A minibinder against the sensory transduction protein LytR

The surface that the binder covered on LytR, a sensory transduction protein from Eubacteriales, was formed mostly of helices and loops, with a little strand and the C-terminal end of the modelled chain. It mixed aliphatic and aromatic side chains with acidic ones and exposed backbone. The binder, 79 residues long, lay against it with its second and third helices.

Target sequence: MRKLAVQINNNYAFINPQNIILITRKDRKSVIYSVSKTYSVNESLGRLEQLLDNVSFFRCHKGYIVNVEMVAEFTPYGNKTYLVTLMNTNETALITIDKAKEFRQKYCLE

Starting binder sequence: MTREERAEARYEELWKEYLGKVLEMIEEGYSSAEVRRMAFRFYTALNQDDVFTDKEKEEKFTEFYEEVKKEYKEWKKAQ

At the start, helix 2 of the binder crossed the target's Val55, Val68 and Glu69, while helix 3 ran from the target's Val55 toward its Tyr107 and Leu109. Each trial mutated the best design so far, called the incumbent, and was compared with it. All structures and outcomes here were computed, not measured, with each design judged at its predicted interface.

1. R37W replaced a helix 2 arginine that lay against the target's Glu69 and Met87 and formed a salt bridge with the glutamate. Predicted binding improved, and the variant became the incumbent. The tryptophan rested on Glu69; elsewhere, the binder's Tyr43 gained a hydrogen bond to target Asp53, and its Asn47 left target Met1. The salt bridge was evidently dispensable, perhaps because the broad ring allowed the helix to seat better.

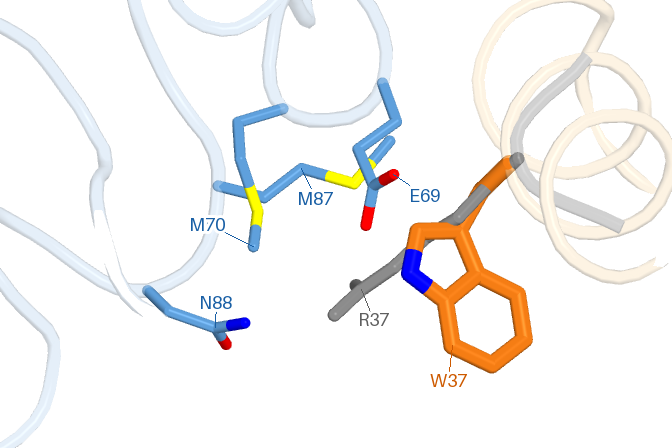
R37W is shown with the old side chain in gray, the new one in orange, and target Glu69, Met70, Met87 and Asn88 in blue. The close-ups each come from a single predicted structure, whose polar contacts are dashed; only those that persist from model to model count as bonds in the text.

2. Y43N exchanged the helix 2 tyrosine that hydrogen-bonded to target Asp53 and leaned on both Asp53 and Val55. The result was a large predicted loss. Asparagine found a hydrogen bond to target Ser56 instead, and the binder's Glu58 lost contact with Val55. A short amide probably could not replace a ring that supplied both reach and nonpolar cover.

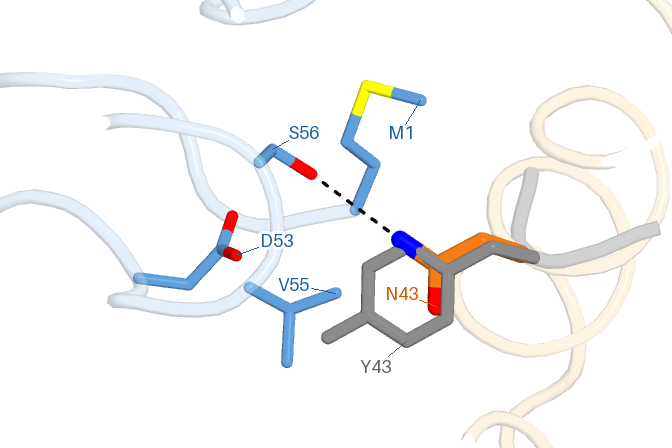
Y43N is shown beside target Met1, Asp53, Val55 and Ser56.

3. A33I+Y72P altered a helix 2 alanine touching target Ala72 and a helix 3 tyrosine lying on target Leu109 and Glu110. The variant came out far behind in the prediction. It could not be placed reliably on the target, so its contacts were unknown. Proline lacks the backbone hydrogen that a helix needs and was a plausible cause, although the two mutations were not separated.

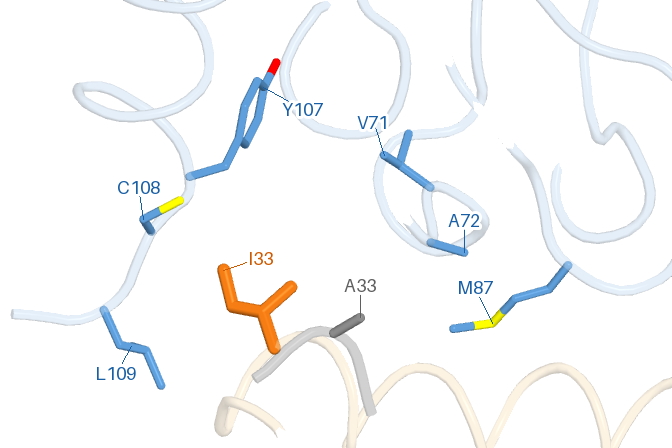
A33I is shown with target residues including Val71, Ala72 and Met87.

4. V35T+R36Q changed neighbours in helix 2: a valine against target Leu109, and an arginine hydrogen-bonded to the backbone of target Val68 and Val71. Predicted binding was greatly reduced. The model gave no trustworthy arrangement of the complex. Threonine may have put a hydroxyl into a nonpolar contact, and glutamine may have been too short to reach the backbone.

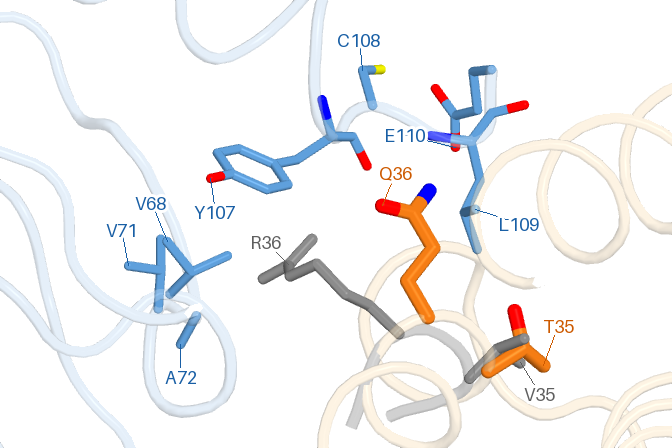
V35T+R36Q is laid onto the earlier design's pose, near target residues including Val68, Val71 and Leu109.

5. R41Q+T44H replaced two helix 2 residues, an arginine salt-bridged to target Glu69 and a threonine hydrogen-bonded to target Gln18. The pair brought a predicted gain and was carried forward. The binder's Gln41, His44 and Trp37 all now hydrogen-bonded to Glu69, and the histidine also lay against Gln18 and Glu69. Several donors around the carboxylate apparently served better than one ion pair, though neither mutation could be credited alone.

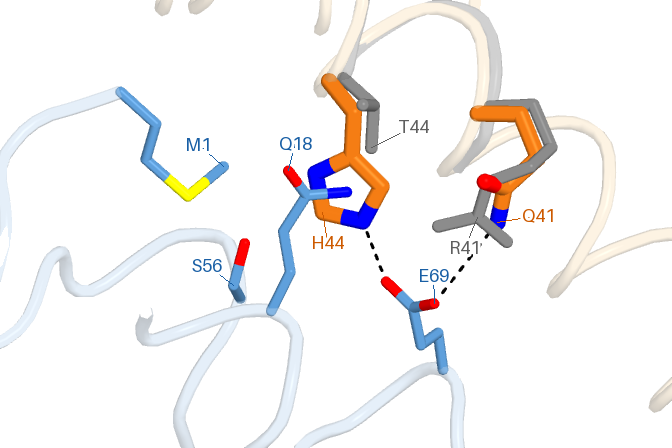
R41Q+T44H is shown with target Met1, Gln18, Ser56 and Glu69.

6. Y72I+K73R acted on helix 3, where the tyrosine covered target Leu109 and Glu110 and the lysine only grazed them. This variant was predicted to bind worse. Isoleucine kept Leu109 but not Glu110, the arginine made no lasting contact, and the binder's Ser32 came away from Leu109. Removing the ring probably left the target's tail less well supported.

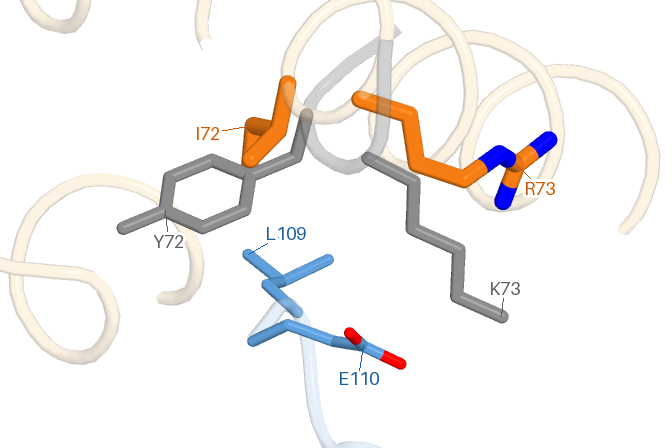
Y72I+K73R is shown next to target Leu109 and Glu110.

7. E58K+K73R combined the same change at the loosely engaged binder Lys73 with reversal of the charge on a helix 3 glutamate that touched target Val55. The design came out ahead in the prediction and became the incumbent. Its Lys58 kept the Val55 contact and hydrogen-bonded to target Asn54. Its Arg73 bonded to the backbone of target Cys108, Leu109 and Glu110 and lay along the last two. The contrast with trial 6 suggested that the arginine needed the binder's Tyr72 beside it to engage the tail, but each mutation's share of the gain remained unknown.

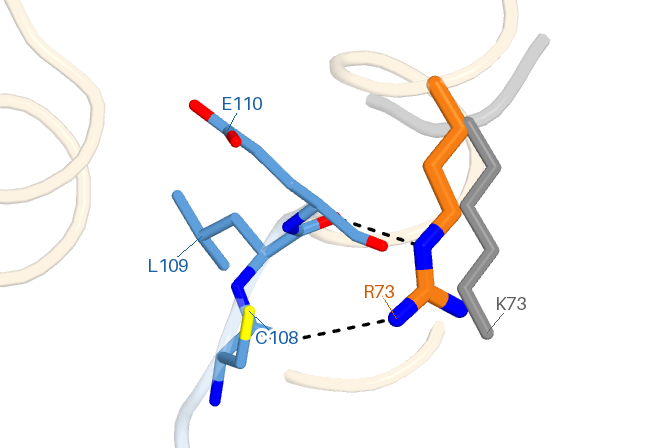
K73R is shown with target Cys108, Leu109 and Glu110.

8. F40V+K58F replaced the helix 2 phenylalanine seated among target Val55, Ser56, Val68, Glu69 and Tyr107, along with the new lysine at target Asn54 and Val55. A large predicted loss followed. Valine reached only Glu69, and the binder's Phe58 touched Val55 without bonding to Asn54. Hydrogen bonds from the binder's Trp37 and Tyr43 also disappeared. Shrinking so central a side chain likely left a gap, and the missing lysine bond may have added to the cost.

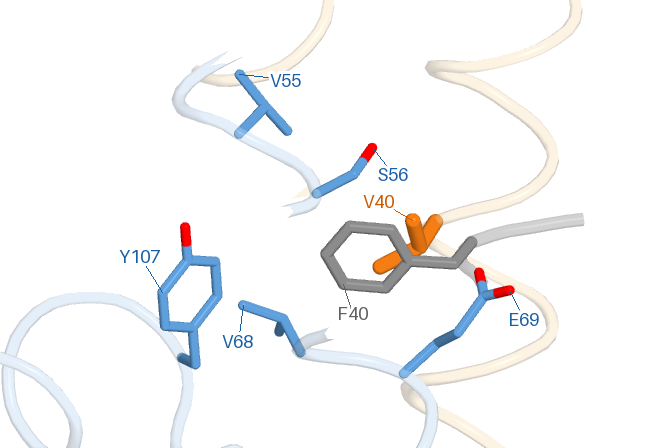
F40V is shown among target Val55, Ser56, Val68, Glu69 and Tyr107.

9. R36L changed only the binder arginine that bonded to the backbone of target Val68 and Val71. The variant was predicted to bind far worse. Leucine made contact with target Val68, Glu69 and Tyr107, while the binder's own Val68 parted from target Leu109. Backbone carbonyls need hydrogen-bond donors, and nonpolar contact seemed a poor substitute. Trial 4 was also consistent with a need for a long donor here.

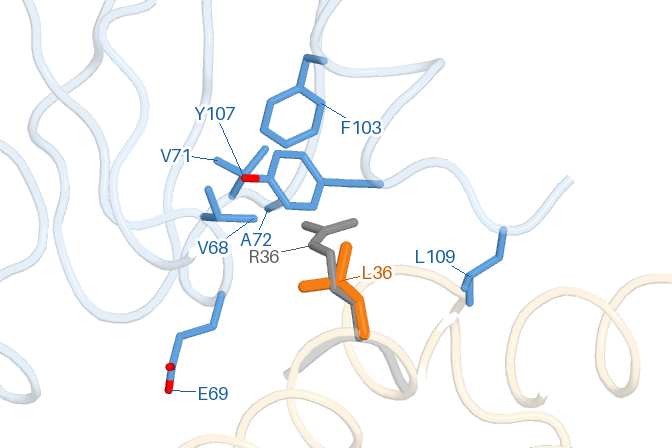
R36L is shown with target residues including Val68, Glu69, Val71 and Tyr107.

10. S32D+Q41M altered a helix 2 serine touching target Leu109 and the glutamine bonded to target Glu69. Predicted binding was sharply reduced. Neither new side chain held a steady contact, and the binder also lost hydrogen bonds from Arg36, Trp37 and Lys58 to target Val68, Glu69 and Asn54, respectively. Methionine cannot donate to a carboxylate, and aspartate may have been unwelcome beside a leucine in an acidic tail; either could have contributed.

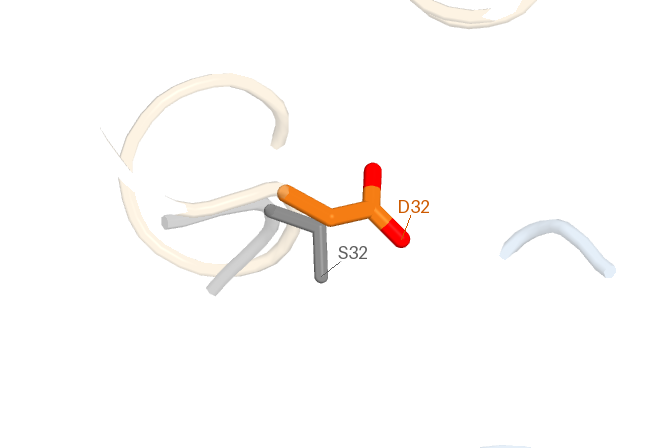
S32D is shown with the old binder laid onto the new pose and no target residue near enough to draw.

11. A33I+H44T enlarged the binder alanine at target Ala72 and restored threonine in place of the histidine that met target Gln18 and Glu69. The pair fell far behind in the prediction. Isoleucine touched target Met87 as well as Ala72, but threonine only brushed Gln18 and made no bond to Glu69. Loss of the histidine was a reasonable explanation, although crowding by isoleucine, also present in trial 3, could not be excluded.

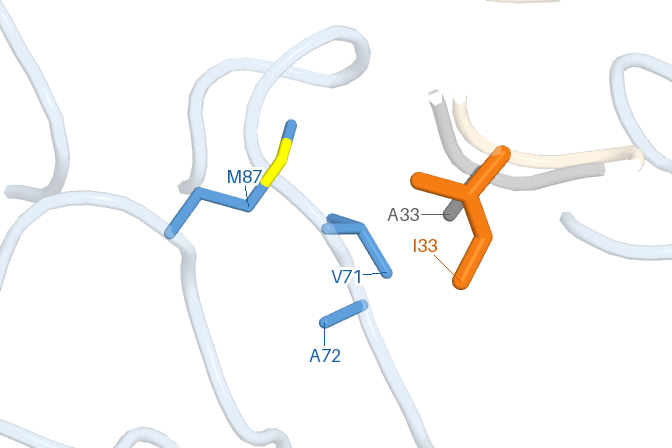
A33I is shown beside target Val71, Ala72 and Met87.

12. F40M+V68F exchanged the binder's central phenylalanine, which spanned the patch from target Val55 to Tyr107, and its helix 3 valine on target Leu109. The predicted loss was large. Methionine retained target Val55, Val68 and Glu69 but missed Ser56 and Tyr107, while the new phenylalanine still met Leu109. The binder's Arg36 gained contact with Tyr107 but lost a backbone bond, and its Trp37 no longer bonded to Glu69. Together with trial 8, this suggested that binder position 40 needed its ring, though added bulk on helix 3 may also have mattered.

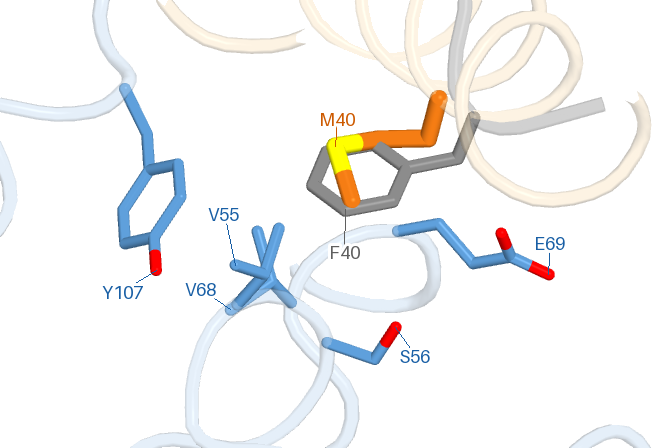
F40M is shown among target Val55, Ser56, Val68, Glu69 and Tyr107.

13. Y43V+F61R replaced the binder tyrosine on target Asp53 and Val55 and a helix 3 phenylalanine also on Val55. The design was predicted to bind much worse. Valine scarcely reached target Ser56, whereas arginine touched Val55 and formed a salt bridge with Asp53. The binder's Gln48 gained a bond to target Gln18, but its Lys58 lost both Asn54 and Val55. The new polar links apparently did not repay the loss of aromatic cover on this loop.

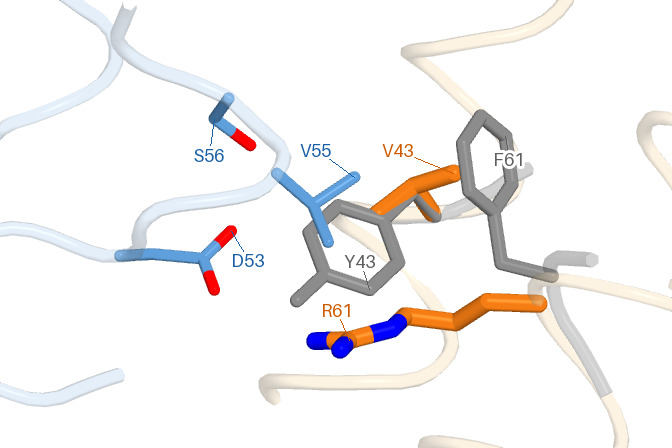
Y43V+F61R is shown with target Asp53, Val55 and Ser56.

14. K69L+Y72F changed a helix 3 lysine that bonded to the backbone of target Lys106 and touched Leu109, and the binder tyrosine on target Leu109 and Glu110. Predicted binding dropped steeply. Both replacements kept their packing partners, but the Lys106 bond vanished, and the binder's Arg73 lost its bond to target Cys108 and its packing against Leu109. Hydrogen bonds to this stretch of backbone seemed important, though the roles of the lysine amine and tyrosine hydroxyl were not distinguished.

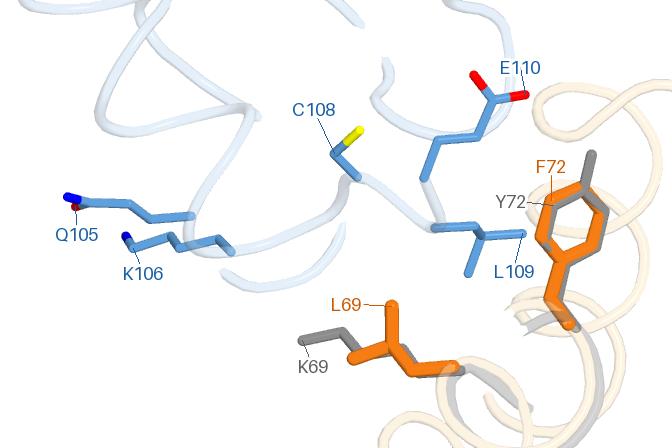
K69L+Y72F is shown with target Gln105, Lys106, Cys108, Leu109 and Glu110.

15. E34K+V68A altered a helix 2 glutamate at the fringe of target Met87 and the binder valine on target Leu109. Predicted binding was essentially unchanged, and the incumbent stayed. Lysine remained just as peripheral, alanine made no stable contact, and the binder's Arg36 added packing against target Val71. With several other binder residues around Leu109, the valine's contact was probably expendable.

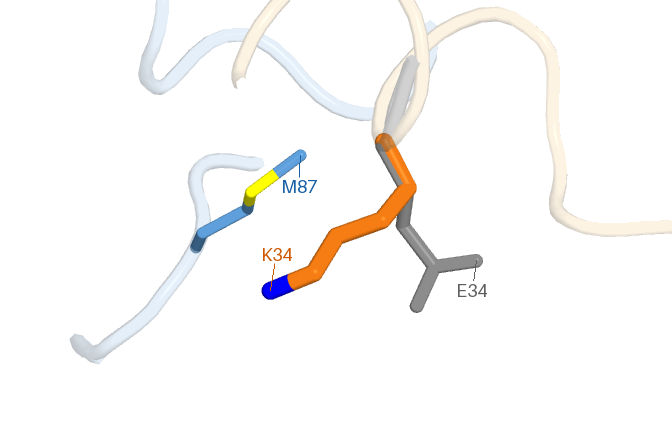
E34K is shown near target Met87.

16. A33F+Q41M replaced the binder alanine on target Ala72 and the glutamine bonded to target Glu69. It finished far behind the incumbent in the prediction. Phenylalanine met target Val71 and Met87 in place of Ala72, methionine found no regular partner, and the binder's Val68 left target Leu109. As in trial 10, the binder's Trp37 lost its bond to Glu69, suggesting that the glutamine helped organize that site. Bulk at binder position 33 was another possible cause.

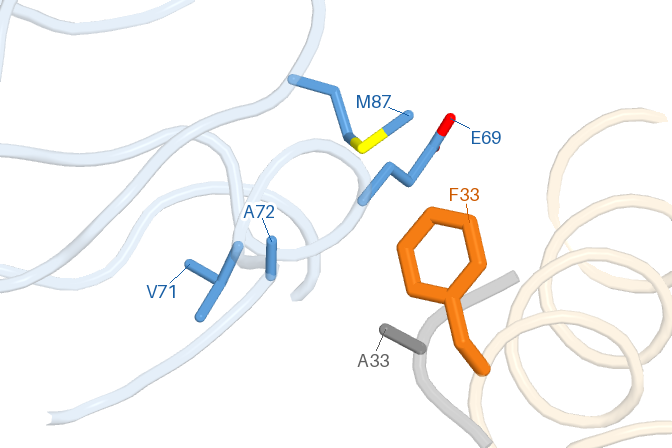
A33F is shown with target Glu69, Val71, Ala72 and Met87.

The best design was the incumbent from trial 7, carrying R37W+R41Q+T44H+E58K+K73R. It was predicted to bind far better than the starting design, and its interface was modelled with confidence.

Final binder sequence: MTREERAEARYEELWKEYLGKVLEMIEEGYSSAEVRWMAFQFYHALNQDDVFTDKEKKEKFTEFYEEVKKEYREWKKAQ

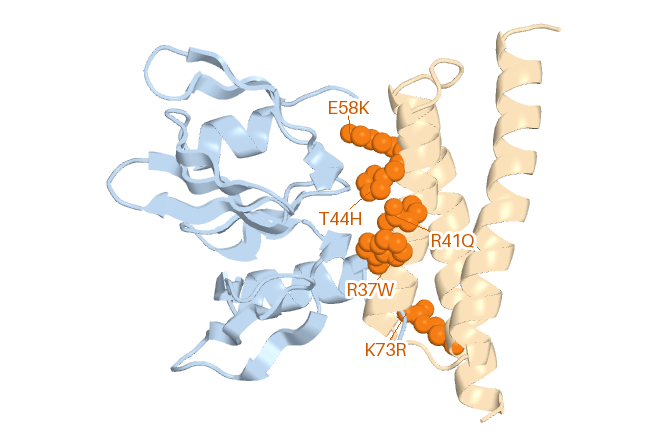
The whole final complex is shown with the target in pale blue, the binder in pale orange, and side chains that differ from the start as orange spheres.

On binder helix 2, the predictions favored an aromatic Phe40 at the centre, Tyr43 over target Asp53 and Val55, and the long donor Arg36 at the backbone of target Val68 and Val71. Single mutations supported the tyrosine and arginine most directly. The target's Glu69 was best served by a group of donors, the binder's Trp37, Gln41 and His44. On helix 3, the favored design set Lys58 and Phe61 at the loop bearing target Val55, laid Tyr72 over target Leu109, and bonded to the C-terminal backbone through Lys69, Arg73 and the untested Tyr65.

The predictions argued against shrinking the interface aromatics, trading hydrogen-bond donors for nonpolar side chains, and putting proline in a contact helix. Aspartate at binder position 32 and bulk at 33 were also suspect, though tried only alongside other mutations, whereas positions 34 and 68 together tolerated lysine and alanine. Overall, the modelled surface favored rings over its nonpolar patches, bordered by donors able to reach its carboxylates and exposed backbone.